# Substitutions in a minibinder against single-stranded DNA-binding protein

The target was single-stranded DNA-binding protein from Gammaproteobacteria.

Target sequence: MAINVITVSGNLGKDCEQRWTPAGKAVASFSLPVKQGYGEHEKTSWVICKMFGAKAEKLPEHLKKGTKVTVIGEFVMEEWTDQNGSKRSAPVIIVNQLDFGGNQAGGQKPQTQQAPARNEPPMDFDYDVPF

Starting binder sequence: HSESYEDFRDFPSMLIYYEQELRQGNMSRDEYVAEMRDLIREFARAEAALGLAGSDPAAAFYNMLSEEERQFLREEIRLERAALAEARRLAQ

This is the structural model for those sequences.
């Protein structure tokens, strides 16, 4: 058994997306900007968080743009071949635990000093995203 | 539209989720195998919806897995079948 545990915190850049498989199983996802460094040297890495089961059914209504969360889960580089035959990958956390930062339940306005991500997060699914 | 493509991306993630649930004791071996059978069925439906359906959807699903994941799934199915065979023996 290998150790694979990742813990990260951040504020959602967009509302959590909830979807349902044809068999009625819930899937929920959101992108989380994970920061490294300080000040003007701060870097942001975007990670996709995926939830399934009860979390995917119950939590998305509380996971709005600006909500601060801490996630614990398993890290995987999800890989696929796009329609042009190019190999693509994305960092994904399969969420095991999620905690809300500062007890900011749904309905709270975002109350963070806006870190660098004023633009839309890269999790835009209009199918014409620059990779 | 690429909605079916995103469904294909979710299948490996769902496999990891079910493995987590099994490891943590949140899912029994019987439940895990049942969920994996459902996942194969959903994968086959997604293939059919894209006009990609072959005669062996289980083989296509296995091609998404690493060898380690294949070995894990085969072993869990083997253990479930052995438990059912033993239960039948004891019920006689």
């Amino acid at each position: 058994m290998a150790i694979n545990v990742i813990t990260v915190s951040g504020n959602l850049g967009k509302d959590c997306e909830q979807r349902w498989t044809p068999a009625g199983k819930a899937v929920a996802s959101f992108s989380l900007p994970v920061k490294q460094g300080y000040g003007e040297h701060e870097k942001t890495s975007w990670v996709i968080c995926k939830m399934f089961g009860a979390k995917a059914e119950k939590l998305p209504e509380h996971l709005k743009k600006g909500t601060k969360v801490t996630v614990i889960g398993e890290f995987v580089m999800e890989e696929w071949t796009d329609q042009n035959g190019s190999k693509r990958s994305a960092p994904v956390i399969i969420v095991n635990q999620l905690d809300f930062g500062g007890n900011q339940a749904g309905g709270q306005k975002p109350q963070t000093q806006q870190a660098p991500a004023r633009n839309e997060p890269p999790m835009d699914f209009d199918y014409d995203v620059p990779f | 539209h690429s909605e079916s493509y995103e469904d294909f991306r979710d299948f490996p993630s769902m496999l990891i989720y079910y493995e987590q649930e099994l490891r943590q004791g949140n899912m029994s071996r019987d439940e895990y195998v049942a969920e994996m059978r459902d996942l194969i069925r959903e994968f086959a439906r997604a293939e059919a919806a894209l006009g990609l359906a072959g005669s062996d959807p289980a083989a296509a699903f296995y091609n998404m897995l690493s060898e380690e994941e294949r070995q894990f799934l085969r072993e869990e199915i083997r253990l479930e079948r052995a438990a059912l065979a033993e239960a039948r023996r004891l019920a006689q």

All structures and binding outcomes described here were predicted by computation rather than measured.

## The C-terminal half of helix 1

Once Q20->V was in the starting binder, which served as the first template, predicted affinity was about unchanged. Q20 had hydrogen bonded to target E74 and the backbone of target I94, whereas valine only packed against E74. The pose shifted and binder D56 met target W80, which may have offset the lost bonds. The template was kept.

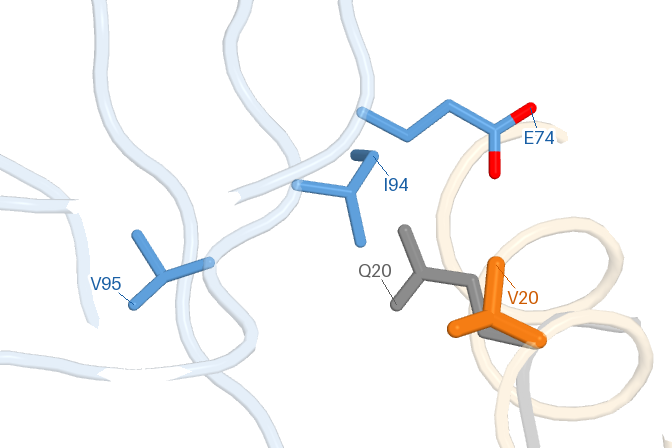
Q20->V near target E74, I94 and V95, with the old side chain gray, the new one orange and target residues blue. Here and below, any dashes link polar atoms that lie close in one sampled model; the text counts only contacts that most of the models share.

The mutant carrying Y17->D + D38->E fell far below the template in predicted binding. Y17 had rested against target F52, while D38, on helix 2, had only grazed target K25. The mutant could not be placed reliably on the target. Loss of the aromatic contact seemed the likelier cause, although neither substitution was tested alone.

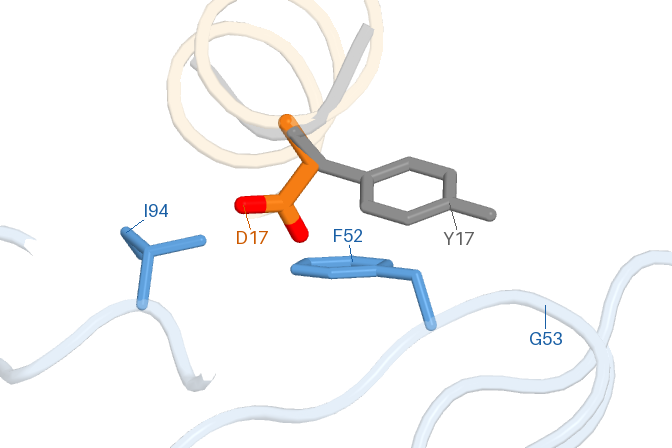
Y17->D, overlaid on the template's pose, with target F52, G53 and I94.

I16->Q was flagged as probably neutral for predicted affinity. Isoleucine had touched target E74, V76 and I94, and glutamine kept only I94. Binder Q20 gained packing against target E74, while binder R9 lost its salt bridge to target E78. Position 16 apparently tolerated a polar side chain of moderate size, but the substitution was not adopted.

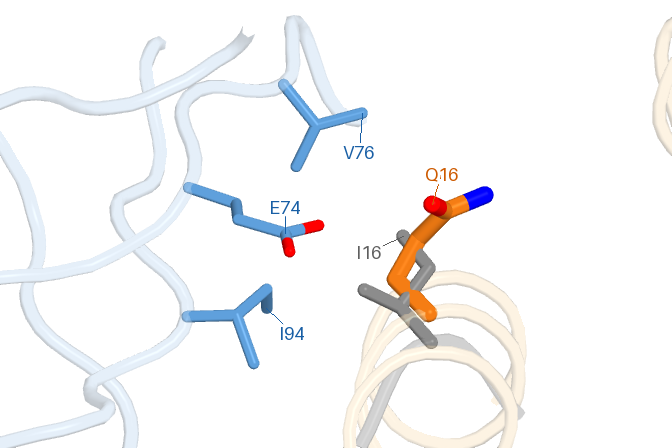
I16->Q beside target E74, V76 and I94.

With Y17->E alone in the sequence, predicted affinity was far lower. The tyrosine ring that had lain against target F52 was gone, and no dependable complex emerged. This mutant isolated position 17 and suggested that a carboxylate, which is costly to remove from water, was a poor partner for the target's phenyl ring.

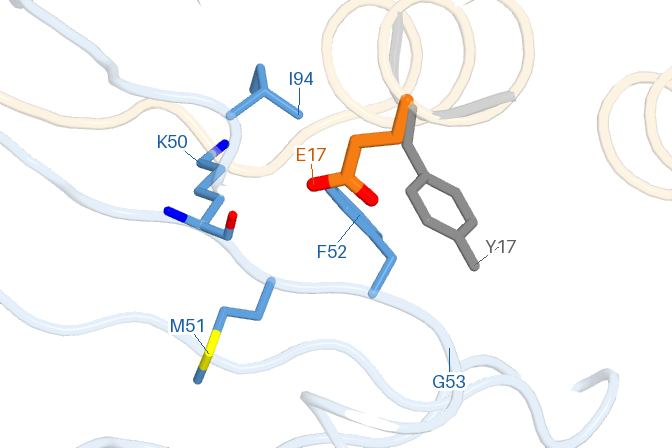
Y17->E, overlaid on the template's pose, with target K50, F52, G53 and I94.

The binder carrying R9->Y + Y17->T was predicted to underperform the template by a wide margin. R9, earlier in helix 1, had formed a salt bridge with target E78 and packed against target W80. The mutant lacked both that charge and the ring at position 17, and its placement was too uncertain to yield contacts. Either loss could have contributed.

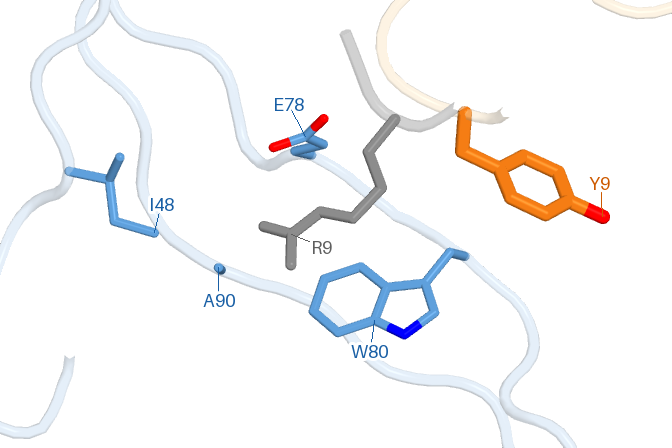
R9->Y, overlaid on the template's pose, with target I48, E78, W80 and A90.

I16->W registered as a loss of predicted affinity. Isoleucine had fitted against target E74, V76 and I94, but tryptophan gave no trustworthy binding arrangement. Since glutamine had been tolerated, the likely difficulty was the bulk of the indole against the target's strands.

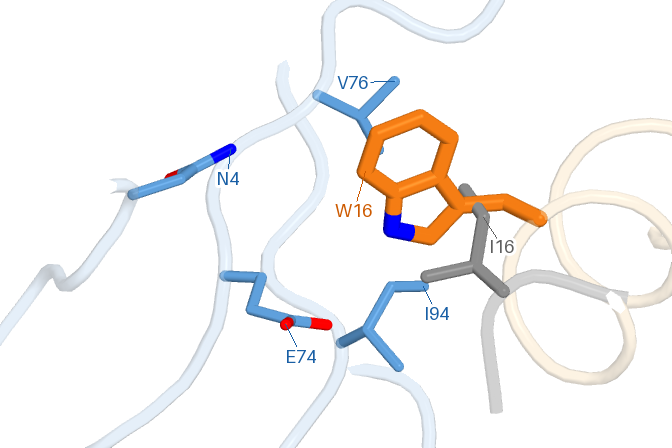
I16->W near target N4, E74, V76 and I94.

## The N-terminal loop and the early turns of helix 1

Once D10->K + E42->L was introduced, predicted affinity was lower. D10 had formed salt bridges with target R19 and K50, and E42, on helix 2, had touched target A23. No convincing complex was obtained for the mutant. Placing lysine beside two positive residues plausibly turned attraction into repulsion, though the leucine could not be cleared.

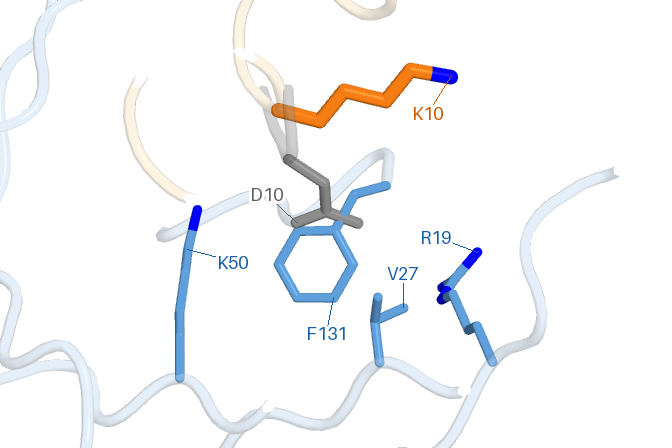
D10->K near target R19, V27, K50 and F131.

The mutant bearing M14->V roughly matched the template in modelled binding. Methionine had reached target K25 and F52, and the shorter valine retained F52. New packing of binder D10 against target V27, and of binder Q20 against target E74, may have compensated. The starting binder remained the template.

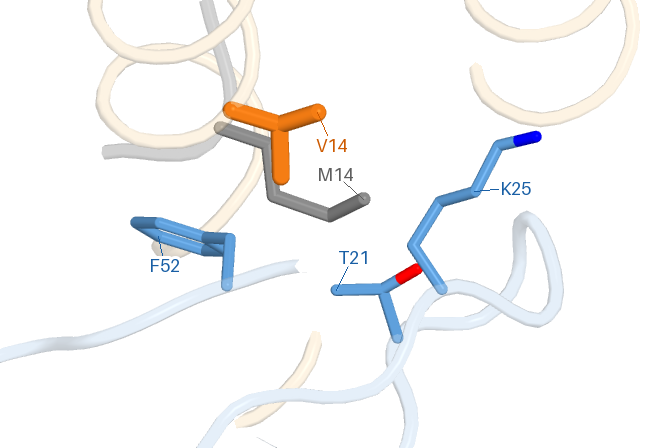
M14->V beside target T21, K25 and F52.

E3->Y was flagged as a large gain in predicted affinity. The glutamate, in the binder's N-terminal loop, had made no lasting contact, whereas tyrosine packed against target P22. Aromatic rings pair well with proline, so this probably supplied an extra anchor. Binder H1 also met P22, binder D56 formed a salt bridge with target K87, and binder R9 no longer lay near the like charge of target K50. This mutant became the template.

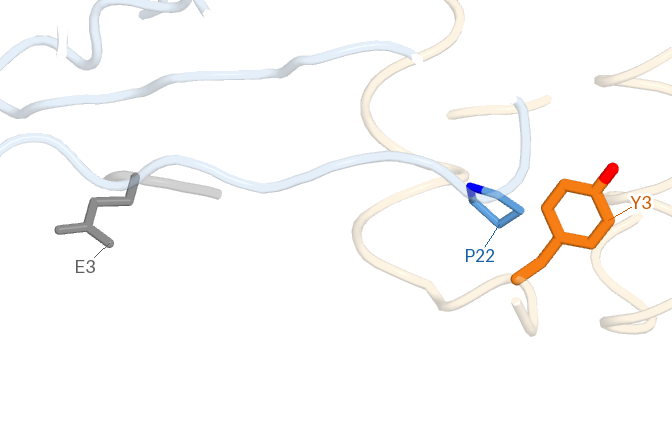
E3->Y beside target P22, with the earlier binder overlaid on the mutant's pose.

With R9->M in the new template, predicted affinity dropped. Methionine still lay against target W80 but could not form arginine's salt bridge with target E78, and binder Y5 lost its packing against W80. A hydrogen bond from binder S13 to E78 and a contact between binder D10 and target V27 apparently did not make up the difference. Arginine was retained.

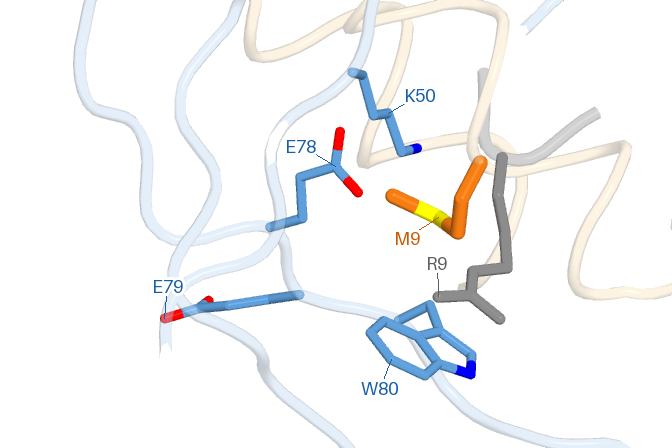
R9->M near target K50, E78, E79 and W80.

The binder carrying S13->F outperformed the template in predicted binding. Serine had touched only target F52, while phenylalanine reached target K50, F52, V76, E78, V92 and I94. The ring appeared to cover a hydrophobic patch on the target's strands, bordered by the aliphatic portions of the two charged residues. F13 joined Y3 in the template.

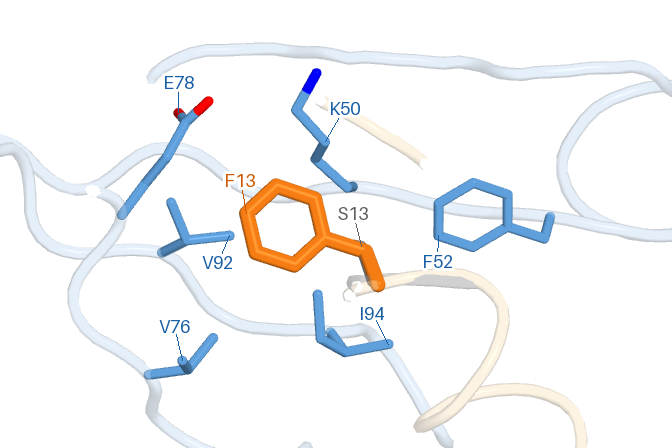
S13->F among target K50, F52, V76, E78, V92 and I94.

Y3->L + F13->D came out as a predicted loss of affinity. Leucine preserved the contact with target P22. Aspartate formed a salt bridge with target K50, but gave up the ring's packing against target V76, E78 and V92 and brought a negative charge near E78. Binder E6 also lost a backbone hydrogen bond to target R19, and binder I16 lost target V76. The contacts pointed mainly to position 13 without proving it, and neither substitution was kept.

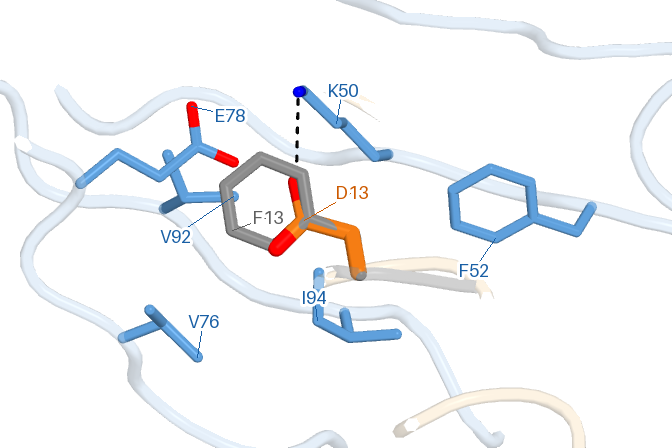
F13->D among target K50, F52, V76, E78, V92 and I94.

Once R9->P was in place, predicted affinity was far lower. Arginine's salt bridge to target E78 and packing against target W80 gave way to a complex that could not be modelled with confidence. Proline lacks a backbone amide hydrogen and probably distorted helix 1, which would explain a heavier penalty than methionine had incurred.

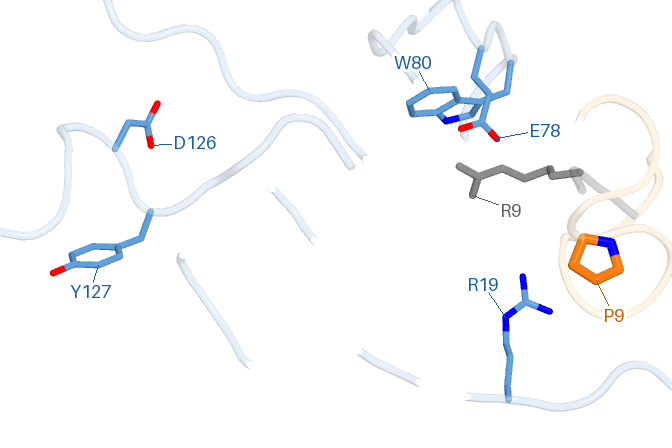
R9->P near target R19, E78, W80, D126 and Y127.

## Helix 1 and its neighboring helices

The mutant with Q24->N + A58->Y surpassed the template in predicted binding. Asparagine, late in helix 1, kept glutamine's hydrogen bond to target N96, and position 58, on helix 3, made no persistent contact before or after. Elsewhere, salt bridges formed from binder R9 to target D126 and from binder D38 to target K25, while binder I16 lost target V76. Contacts at the substituted positions did not explain the gain, so neither could be credited alone. Both were carried forward.

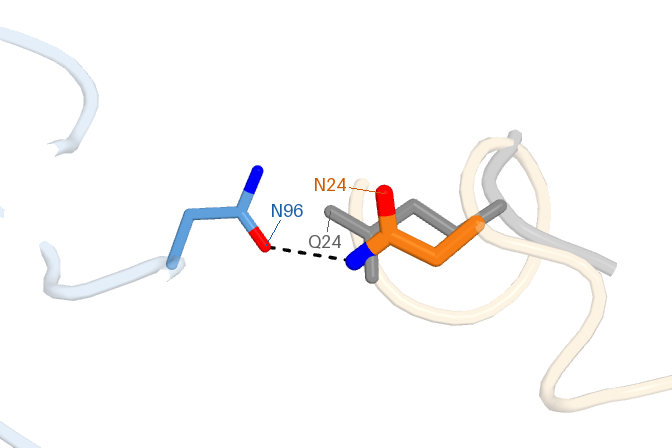
Q24->N beside target N96.

I16->V + D38->N was flagged as making little difference to predicted affinity. Valine preserved isoleucine's contacts with target E74 and I94. Asparagine gave up the salt bridge to target K25, while binder H1 gained a hydrogen bond to the backbone of target P22. That bridge therefore seemed dispensable in this setting, and the template was left as it was.

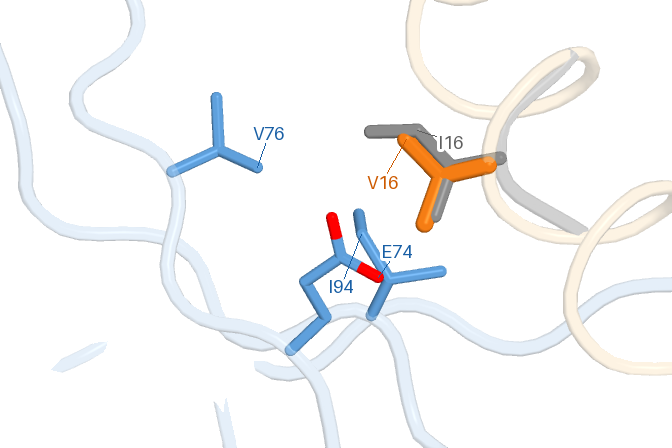
I16->V beside target E74, V76 and I94.

With F13->Y + E42->Y in the sequence, predicted affinity fell sharply. Y13 kept the phenylalanine's partners and added a hydrogen bond to target E78, and Y42 extended from target A23 to T21 and P22. Binder D10 and E35 also gained contacts. However, binder Y5 and R9 both lost their packing against target W80, Y5 lost its hydrogen bond to the backbone of target T81, and R9 approached the like charge of target K50. One or both larger side chains may have displaced the start of helix 1.

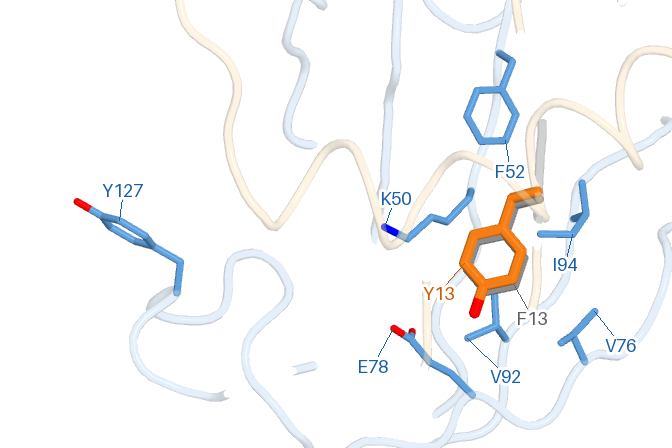
F13->Y among target K50, F52, V76, E78, V92, I94 and Y127.

## The whole interface

The best design carried E3->Y + S13->F + Q24->N + A58->Y and was predicted to bind far better than the starting binder, with a confidently modelled interface.

Final binder sequence: HSYSYEDFRDFPFMLIYYEQELRNGNMSRDEYVAEMRDLIREFARAEAALGLAGSDPYAAFYNMLSEEERQFLREEIRLERAALAEARRLAQ

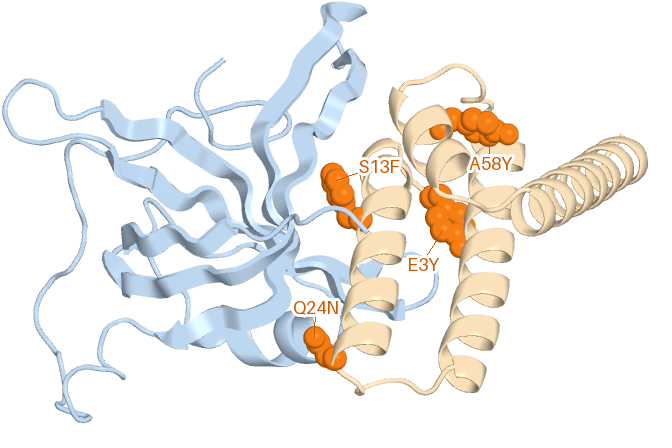
The final complex, with the target pale blue, the binder pale orange and side chains that differ from the start as orange spheres.

The predictions favored a binder that presented aromatic rings at three sites: Y3 against target P22, F13 on the patch around target F52, V76, V92 and I94, and Y17 against target F52. They also favored complementary charges on helix 1, with R9 pairing with target E78 and D126 while lying against W80, and D10 pairing with target R19 and K50. Binder N24 and Y58 were favored as a pair, and positions 14, 16 and 20 tolerated the modest replacements tried.

The predictions argued against an acidic residue at binder position 17, tryptophan at 16, and methionine or especially proline at 9. With less certainty, because these came in double mutants, they disfavored lysine at 10, aspartate at 13, threonine at 17, and tyrosines at 13 and 42 together, which added contacts but cost the packing against target W80.